# Designing a nanobody against a putative quinol monooxygenase

The target is a putative quinol monooxygenase from Vitreimonas, or possibly one domain of it.

Target sequence: MVWEVLREPHPSKSAHSAAVCLVVRAEARNGAEERVGKLLREFAYQVRNDELGCDSYVVTRLMGADGHFAAHARFVDFTAFRAHGETEHLESLLDRLTPLLASPFSMEIYFEL

The binder is a nanobody of 118 residues.

Starting sequence: QVQLVESGGGLVQAGGSLRLSCAASGSTFSILYMGWYRQAPGKQRDFLAVITADGNPSYADSVKGRFTISRDNAKNTAYLQMNSLKVEDTAVYYCAALDERSPSTKYWGQGTQVTVSS

Predicted starting complex, target first:
Amino acid sequence: MVWEVLREPHPSKSAHSAAVCLVVRAEARNGAEERVGKLLREFAYQVRNDELGCDSYVVTRLMGADGHFAAHARFVDFTAFRAHGETEHLESLLDRLTPLLASPFSMEIYFEL
Amino acid sequence: QVQLVESGGGLVQAGGSLRLSCAASGSTFSILYMGWYRQAPGKQRDFLAVITADGNPSYADSVKGRFTISRDNAKNTAYLQMNSLKVEDTAVYYCAALDERSPSTKYWGQGTQVTVSS
């Protein structure tokens, strides 16, 4: 799913030059809440320090629900967002995170207006 | 292999300005995204600014309005103009580059010290 979105042909040139905002939601399996949180915090740090095209990556926990997380990210353009999808650290995160989730994570991708 | 060399760091009074330069070699400069990070003692490295190969800049909130990133493709150089400097801007400043052909690979400079005195 995520990789298919990242591999699709680019939208129009004007949309291609716009910043890309990402909202990700993840629900940890019962008992995995702290492990998921740790992985997501470490990943956010990696993205902010290793991906020049990412200018913001913030991980949050739902108020009142310890096992529900969201990430909010901004990439400077679609090229930077596609680069994010091709990183080894994203692949590593997905391998380590997937067994800890109660359901597949959700991802919404927006062009900044 | 891209090689990056920063220059322009030094000692400056609070309220002052500095311009950092980052000279790039070893790749076609016009396809590089160029950026700046900084790291203060005992702190994690912080993103500051990036300019795309097309010349579109973006900034961390902490430096918007005070710092300006730019590029001169004829000189294979990116710049960080830092105005209204504060003591909290004291750090080692690093240039970074991303080649849009291989965007998972990032290159770093050696760093240049900026010290802001009160």

The site on the target combines a helix carrying Y45, R48, N49 and D50, the following loop of E51, L52 and G53, strand residues D55 and R74, a loop carrying V76 and D77, and a helical stretch including T79, A80 and A83. Hydrophobic side chains thus lie among several acidic ones. Both chains are numbered sequentially, without an antibody numbering scheme.

At the start, the binder's framework residues Y37, Q44 and F47 rest against target L52, Y45 and D55, respectively, and all three CDR loops add contacts. All structures and binding effects described here are computed, not measured. Each round tests a mutation in the incumbent, the best design so far.

## Round 1: L98→S

Binder L98, in CDR3, lies against target L52. With serine in its place, the design is predicted to bind better and becomes the incumbent. S98 still touches the same leucine, so the contacts alone do not explain the gain. A small polar side chain may fit more easily beside the target loop.

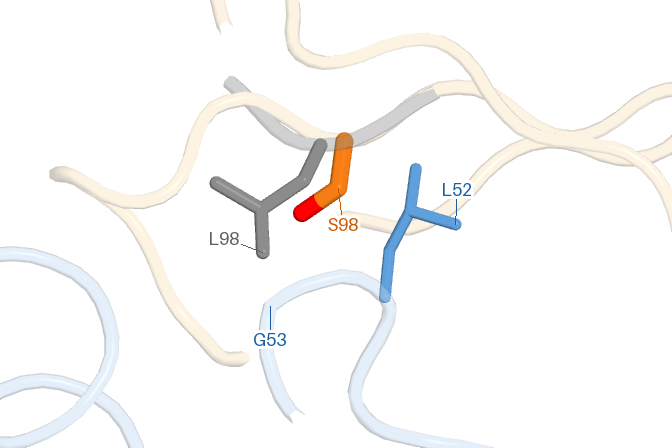
L98→S near target L52 and G53, with the old side chain in gray, the new one in orange and target residues in blue. Here and below, any dashes link polar atoms that lie close in one sampled model; a bond that most other predictions lack is treated as absent in the text.

## Round 2: Y33→R

In CDR1, Y33 packs against target L52, V76 and D77, and hydrogen-bonds to that aspartate. Arginine brings a large predicted loss, and the incumbent stays. The variant cannot be placed reliably on the target. Although a positive charge could complement target D77, it probably cannot replace the packing of an aromatic ring.

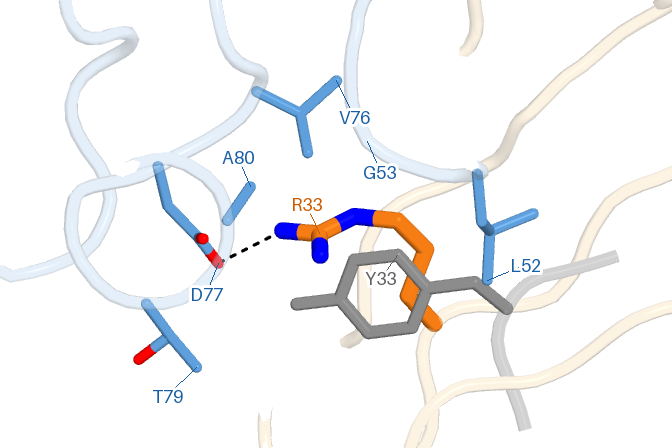
Y33→R with target L52, G53, V76, D77, T79 and A80.

## Round 3: S58→N

S58, in CDR2, touches target D55 and forms a hydrogen bond with it. Asparagine is predicted to be strongly deleterious, so serine remains. N58 keeps both interactions, while binder A96 and K106 gain contact with target L52. Nothing in these contacts accounts for the loss, though the position may have little room for a longer side chain.

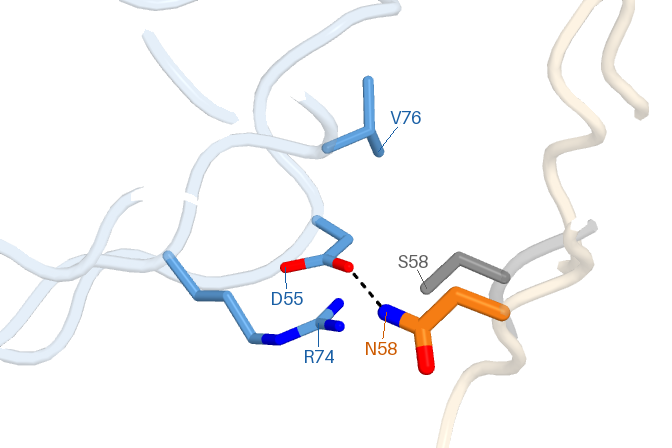
S58→N with target D55, R74 and V76.

## Round 4: Y33→H

Histidine replaces the CDR1 tyrosine that spans target L52, V76 and D77. The variant is predicted to bind far worse and is discarded. Its position on the target is uncertain. Histidine is aromatic but shorter than tyrosine, so it plausibly cannot cover the hydrophobic residues and reach the aspartate at once.

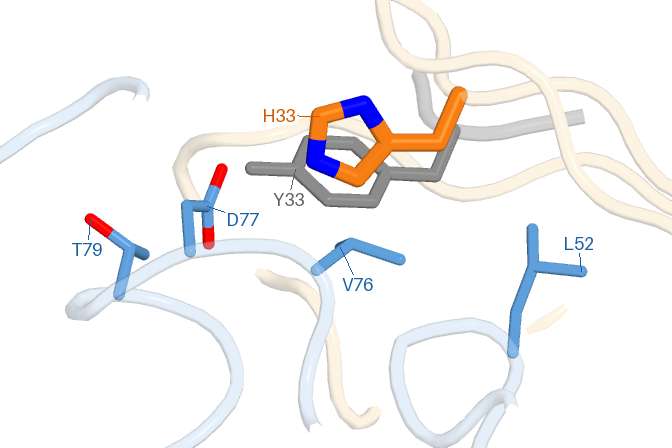
Y33→H with target L52, V76, D77 and T79.

## Round 5: Y33→K

Lysine now takes the place of Y33, removing the ring beside target L52 and V76 and the hydrogen bond to target D77. The modelled interface deteriorates sharply, and tyrosine stays. No dependable binding geometry emerges. As with arginine, a flexible cation seems a poor substitute for a rigid ring with a polar tip.

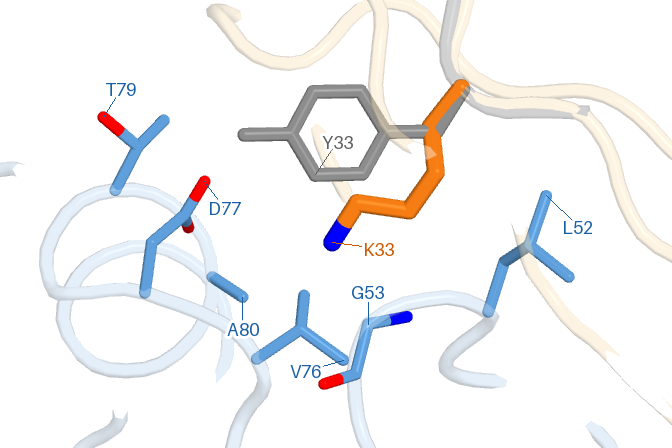
Y33→K, with the variant laid onto the earlier design's pose, near target L52, V76, D77 and A80.

## Round 6: R101→L

R101, in CDR3, only grazes target T79. Leucine is predicted to be neutral and is not adopted. L101 has no persistent partner on the target, while binder S104 picks up contact with target A83. Tolerance of such different chemistry suggests that position 101 is peripheral.

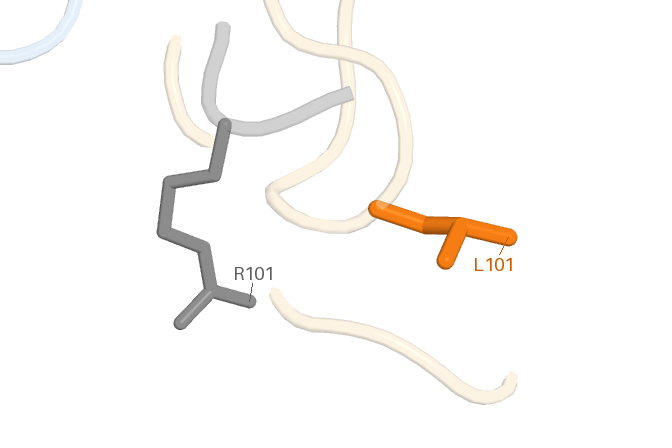
R101→L, with the old binder laid onto the new pose and no target residue close enough to draw.

## Round 7: K106→N

K106, in CDR3, leans on target D50 and hydrogen-bonds to the backbone of target N49 and D50. Asparagine yields a predicted gain and joins S98 in the incumbent. In this model, N106 keeps only the bond to the target N49 backbone. A short amide may engage the end of the helix at less cost than a long lysine, which gives up more freedom when held in place.

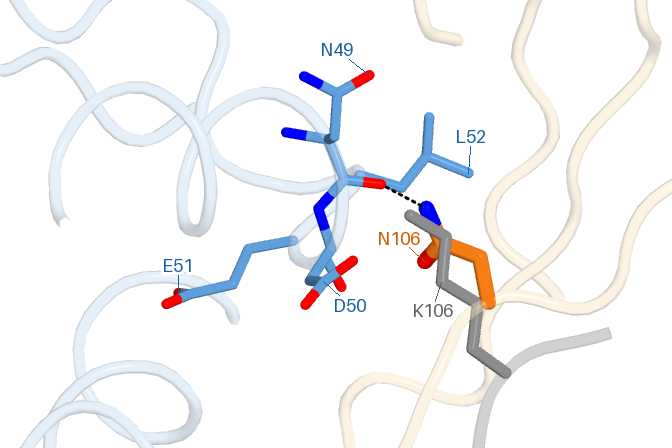
K106→N with target N49, D50, E51 and L52.

## Round 8: A96→R

At the base of CDR3, A96 makes marginal contact with target L52. Arginine is expected to hurt, so alanine is retained. R96 packs against target D50 and L52 and hydrogen-bonds to the backbone of target N49 and D50. However, binder Y37 and N106 lose their bonds to the target backbone at R48 and N49, respectively. The bulky newcomer probably displaces interactions worth more than its own.

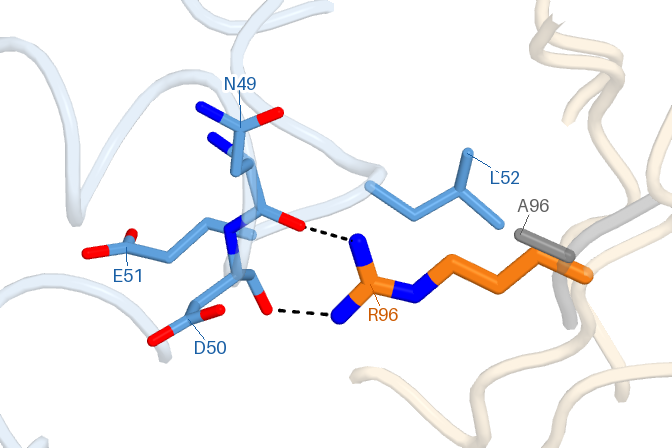
A96→R with target N49, D50, E51 and L52.

## Round 9: T105→V

T105, in CDR3, has no lasting contact with the target, and valine exchanges its hydroxyl for a methyl group. The result is a predicted loss, leaving the incumbent unchanged. V105 forms a main-chain hydrogen bond with the backbone of target D50, and binder Y33 gains contact with target L52. These additions leave the loss unexplained.

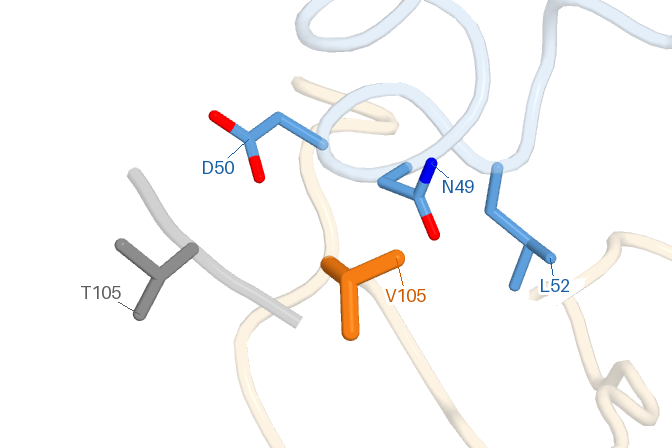
T105→V, with the old binder laid onto the new pose, near target N49, D50 and L52.

## Round 10: T28→D

T28 sits in CDR1 without a regular partner on the target. Predicted binding is essentially unchanged by aspartate, and threonine stays. D28 does not engage the target either, so its charge is presumably too far from the acidic site to matter.

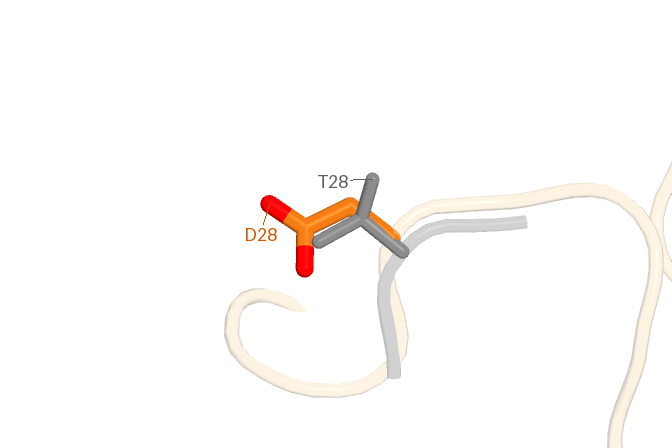
T28→D, with no target residue close enough to draw.

## Round 11: S58→R

In the current incumbent, S58 hydrogen-bonds to target D55 and R74. Arginine is expected to hurt badly and is rejected. R58 reaches target V76 and forms a salt bridge with target E112, but it gives up the serine's bonds and brings positive charge close to target R74. Binder N106 also loses its bond to the target N49 backbone. Repulsion may contribute, but uncharged asparagine also fares poorly, making size the likelier common cause.

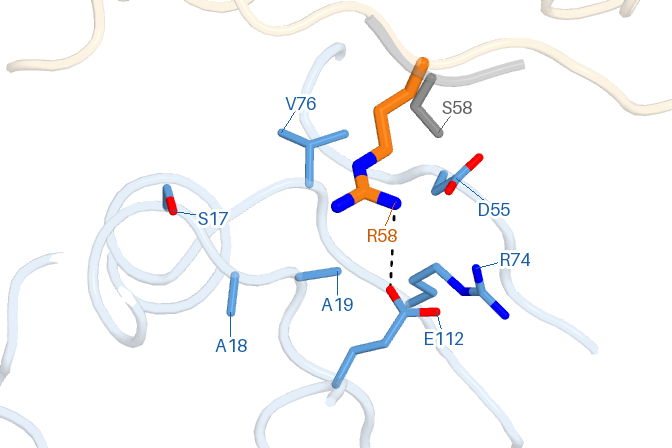
S58→R with target residues including D55, R74, V76 and E112.

## Round 12: N106→Y

Binder N106 hydrogen-bonds to the backbone of target N49. With tyrosine here, the design is predicted to bind worse, and asparagine is kept. Y106 instead packs against target D50 and E51 and bonds to their backbone, while binder P103 gains contact with target E86. The ring may be too bulky to sit comfortably where the helix meets the loop.

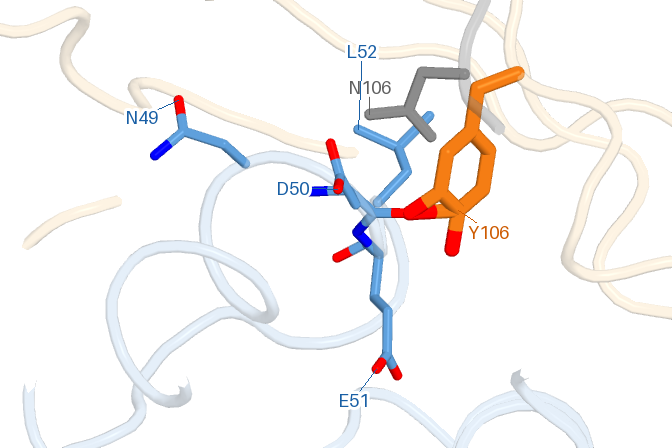
N106→Y with target N49, D50, E51 and L52.

## Round 13: N106→D

Aspartate preserves the shape of the asparagine that bonds to the target N49 backbone, but carries a negative charge. The predicted loss is large, and the incumbent stands. D106 makes no stable contact. The binder also loses the contacts of Y33 with target D77, Y37 with target R48 and S98 with target L52, although Y33 gains target L52 and G53, and P103 gains target T87. The likely problem is that a carboxylate cannot donate hydrogen bonds to backbone carbonyls and is repelled by target D50 and E51.

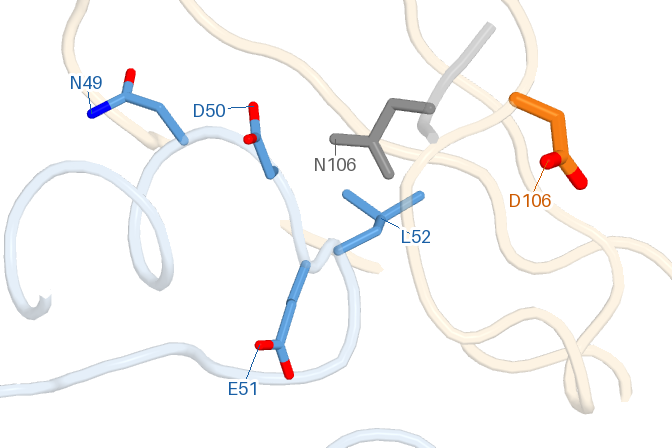
N106→D with target N49, D50, E51 and L52.

## Round 14: S98→N

Binder S98 rests against target L52. Asparagine makes no appreciable difference to predicted binding, so serine carries on. N98 keeps that contact. Binder N106 gains a main-chain bond with target D50 and contact with target L52, while binder P103 leaves target A83. Together with round 1, this suggests that compact polar residues suit position 98 better than leucine does.

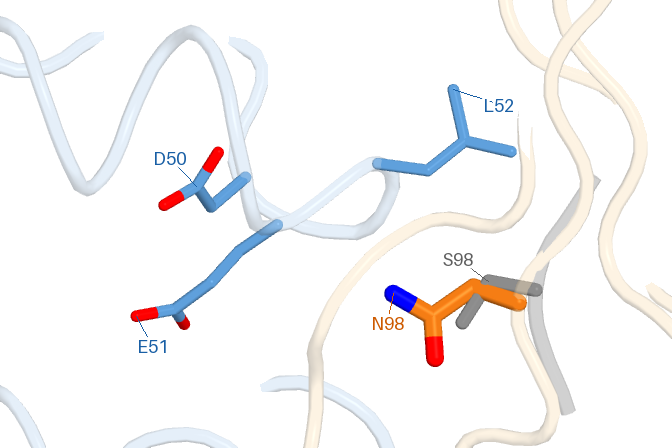
S98→N with target D50, E51 and L52.

## Round 15: T52→A

Binder T52, in CDR2, touches target V76. Trimming it to alanine is predicted to be neutral, and the mutation is not carried forward. A52 loses the contact, while binder Y33 adds packing against target L52 and G53 and a bond to the target A80 backbone. Binder S58 and S98 release target R74 and L52, respectively. These gains and losses may roughly cancel.

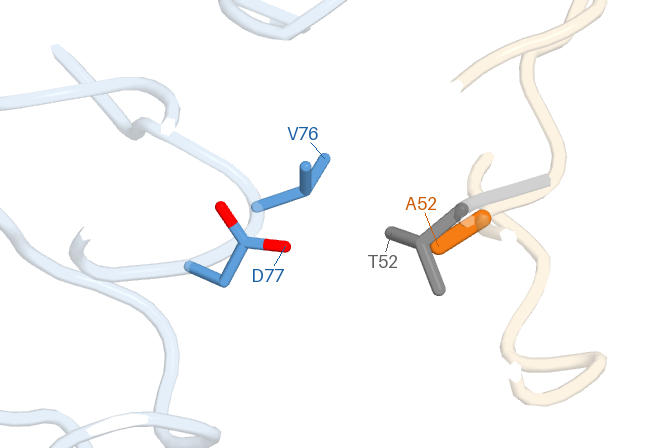
T52→A with target V76 and D77.

## Round 16: Y33→R

Arginine is tested again at position 33, now in a binder carrying N106, where the tyrosine touches target V76 and D77 and bonds to the latter. The mutation is predicted to be strongly deleterious and is dropped. Again the complex cannot be modelled with confidence. The change in CDR3 apparently does not ease the dependence on tyrosine.

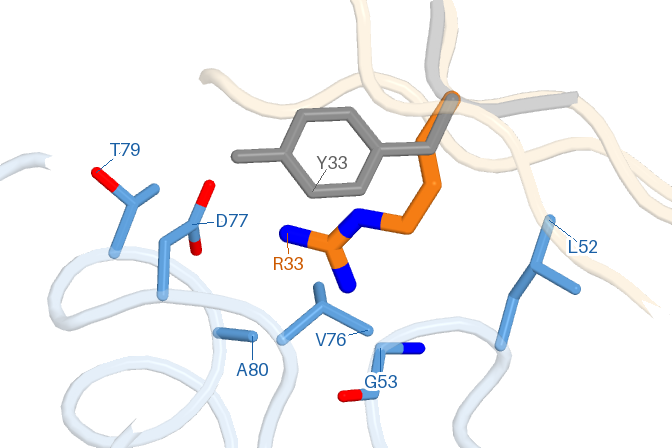
Y33→R, with the variant laid onto the earlier design's pose, near target L52, V76, D77 and A80.

## Round 17: A53→L

Binder A53, in CDR2, makes no consistent contact with the target. With leucine the modelled interface improves, and L53 enters the incumbent. The leucine has no steady partner either, but binder Y33 gains target L52, G53 and a bond to the target A80 backbone. Binder S58 loses its bond to target R74, and S98 leaves target L52. The effect is presumably indirect, perhaps through loop shape. The same shifts accompany the neutral result of round 15, so they cannot alone explain it.

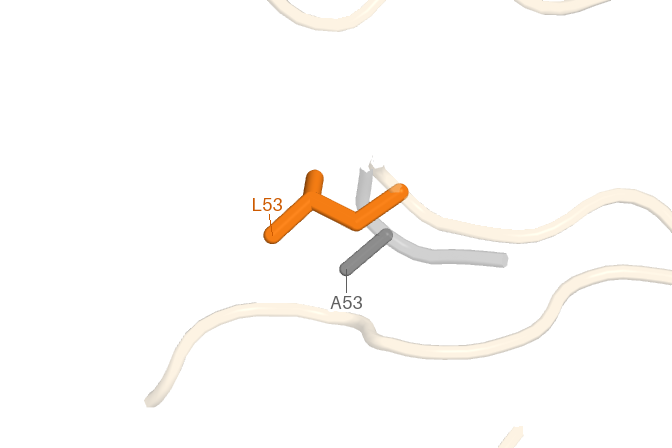
A53→L, with no target residue close enough to draw.

## Round 18: N106→T

In the new incumbent, N106 hydrogen-bonds to the backbone of target N49, D50 and L52 and nestles against target D50, E51 and L52. Threonine is predicted to bind about as well, and asparagine stays. T106 retains bonds to the target D50 and L52 backbone. Binder A96 gains contact with target L52, and binder S104 loses target E51. A compact, uncharged hydrogen-bond donor appears to be enough here.

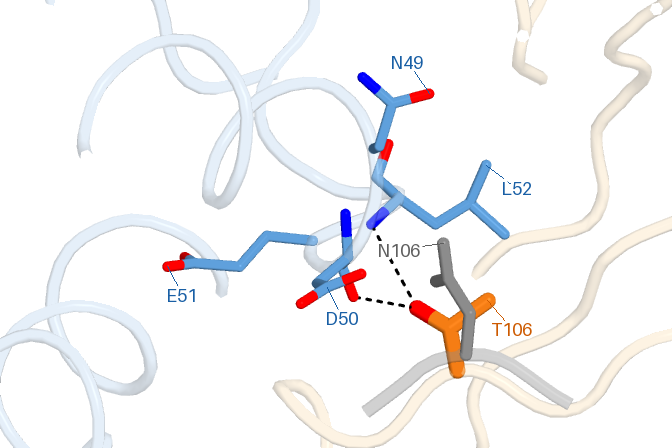
N106→T with target N49, D50, E51 and L52.

## Round 19: S104→A

S104, in CDR3, lies against target E51 and A83. Alanine is predicted to be beneficial and is adopted. A104 touches the same residues, so the contacts offer no clear explanation. Removing the hydroxyl may avoid the cost of partly burying a polar group against the methyl of target A83.

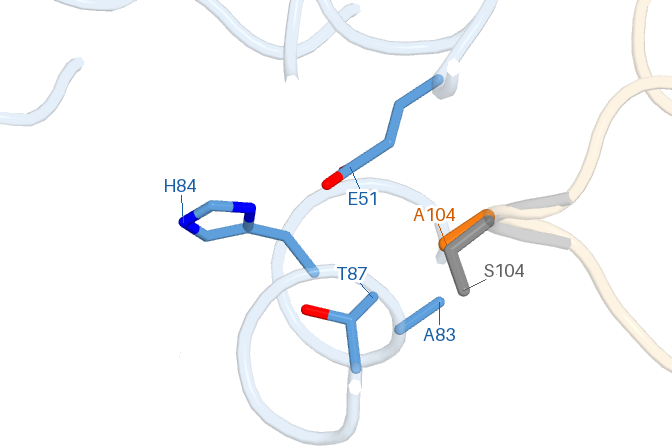
S104→A with target E51, A83, H84 and T87.

## The final design

The best design carries A53→L/L98→S/S104→A/K106→N. It is predicted to bind far better than the starting nanobody, and its interface is modelled with confidence.

Final sequence: QVQLVESGGGLVQAGGSLRLSCAASGSTFSILYMGWYRQAPGKQRDFLAVITLDGNPSYADSVKGRFTISRDNAKNTAYLQMNSLKVEDTAVYYCAASDERSPATNYWGQGTQVTVSS

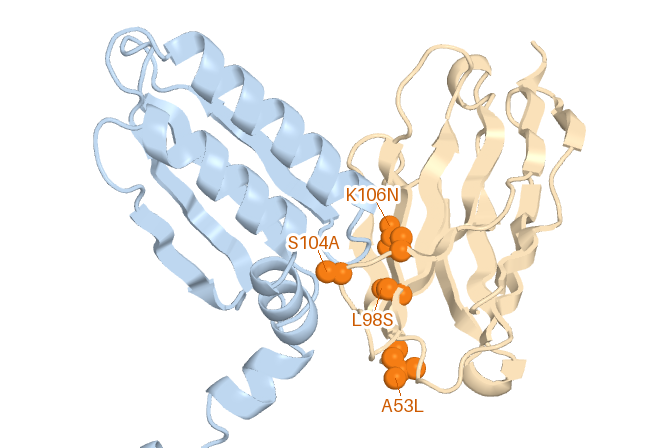
The whole final complex, with the target in pale blue, the binder in pale orange and side chains that differ from the start as orange spheres.

## What this target wants from a binder

The predictions favor tyrosine at binder position 33, where it covers target L52, G53 and V76 and hydrogen-bonds to target D77 and the A80 backbone. They also favor a small serine at 58, bonded to target D55, and a compact, neutral donor at 106, asparagine or threonine, facing the target backbone from N49 to L52.

Around these positions, the models prefer serine or asparagine to leucine at 98, alanine to serine at 104, and threonine to valine at 105. Leucine is favored at 53, apparently indirectly. Binder Y37, F47 and V50 surround target L52, and binder Q44 and R45 meet the target helix around Y45 and N49, although no mutation tests these contacts. Binder positions 28, 52 and 101 tolerate the substitutions tried.

The predictions argue against arginine, lysine or histidine at 33, larger side chains at 58 and 96, and tyrosine or especially aspartate at 106. They also give no support to adding positive charge simply because the site is acidic: every arginine or lysine introduced brings a predicted loss. What they favor is a side chain whose size and hydrogen bonding fit its position, even when a larger one touches more of the target.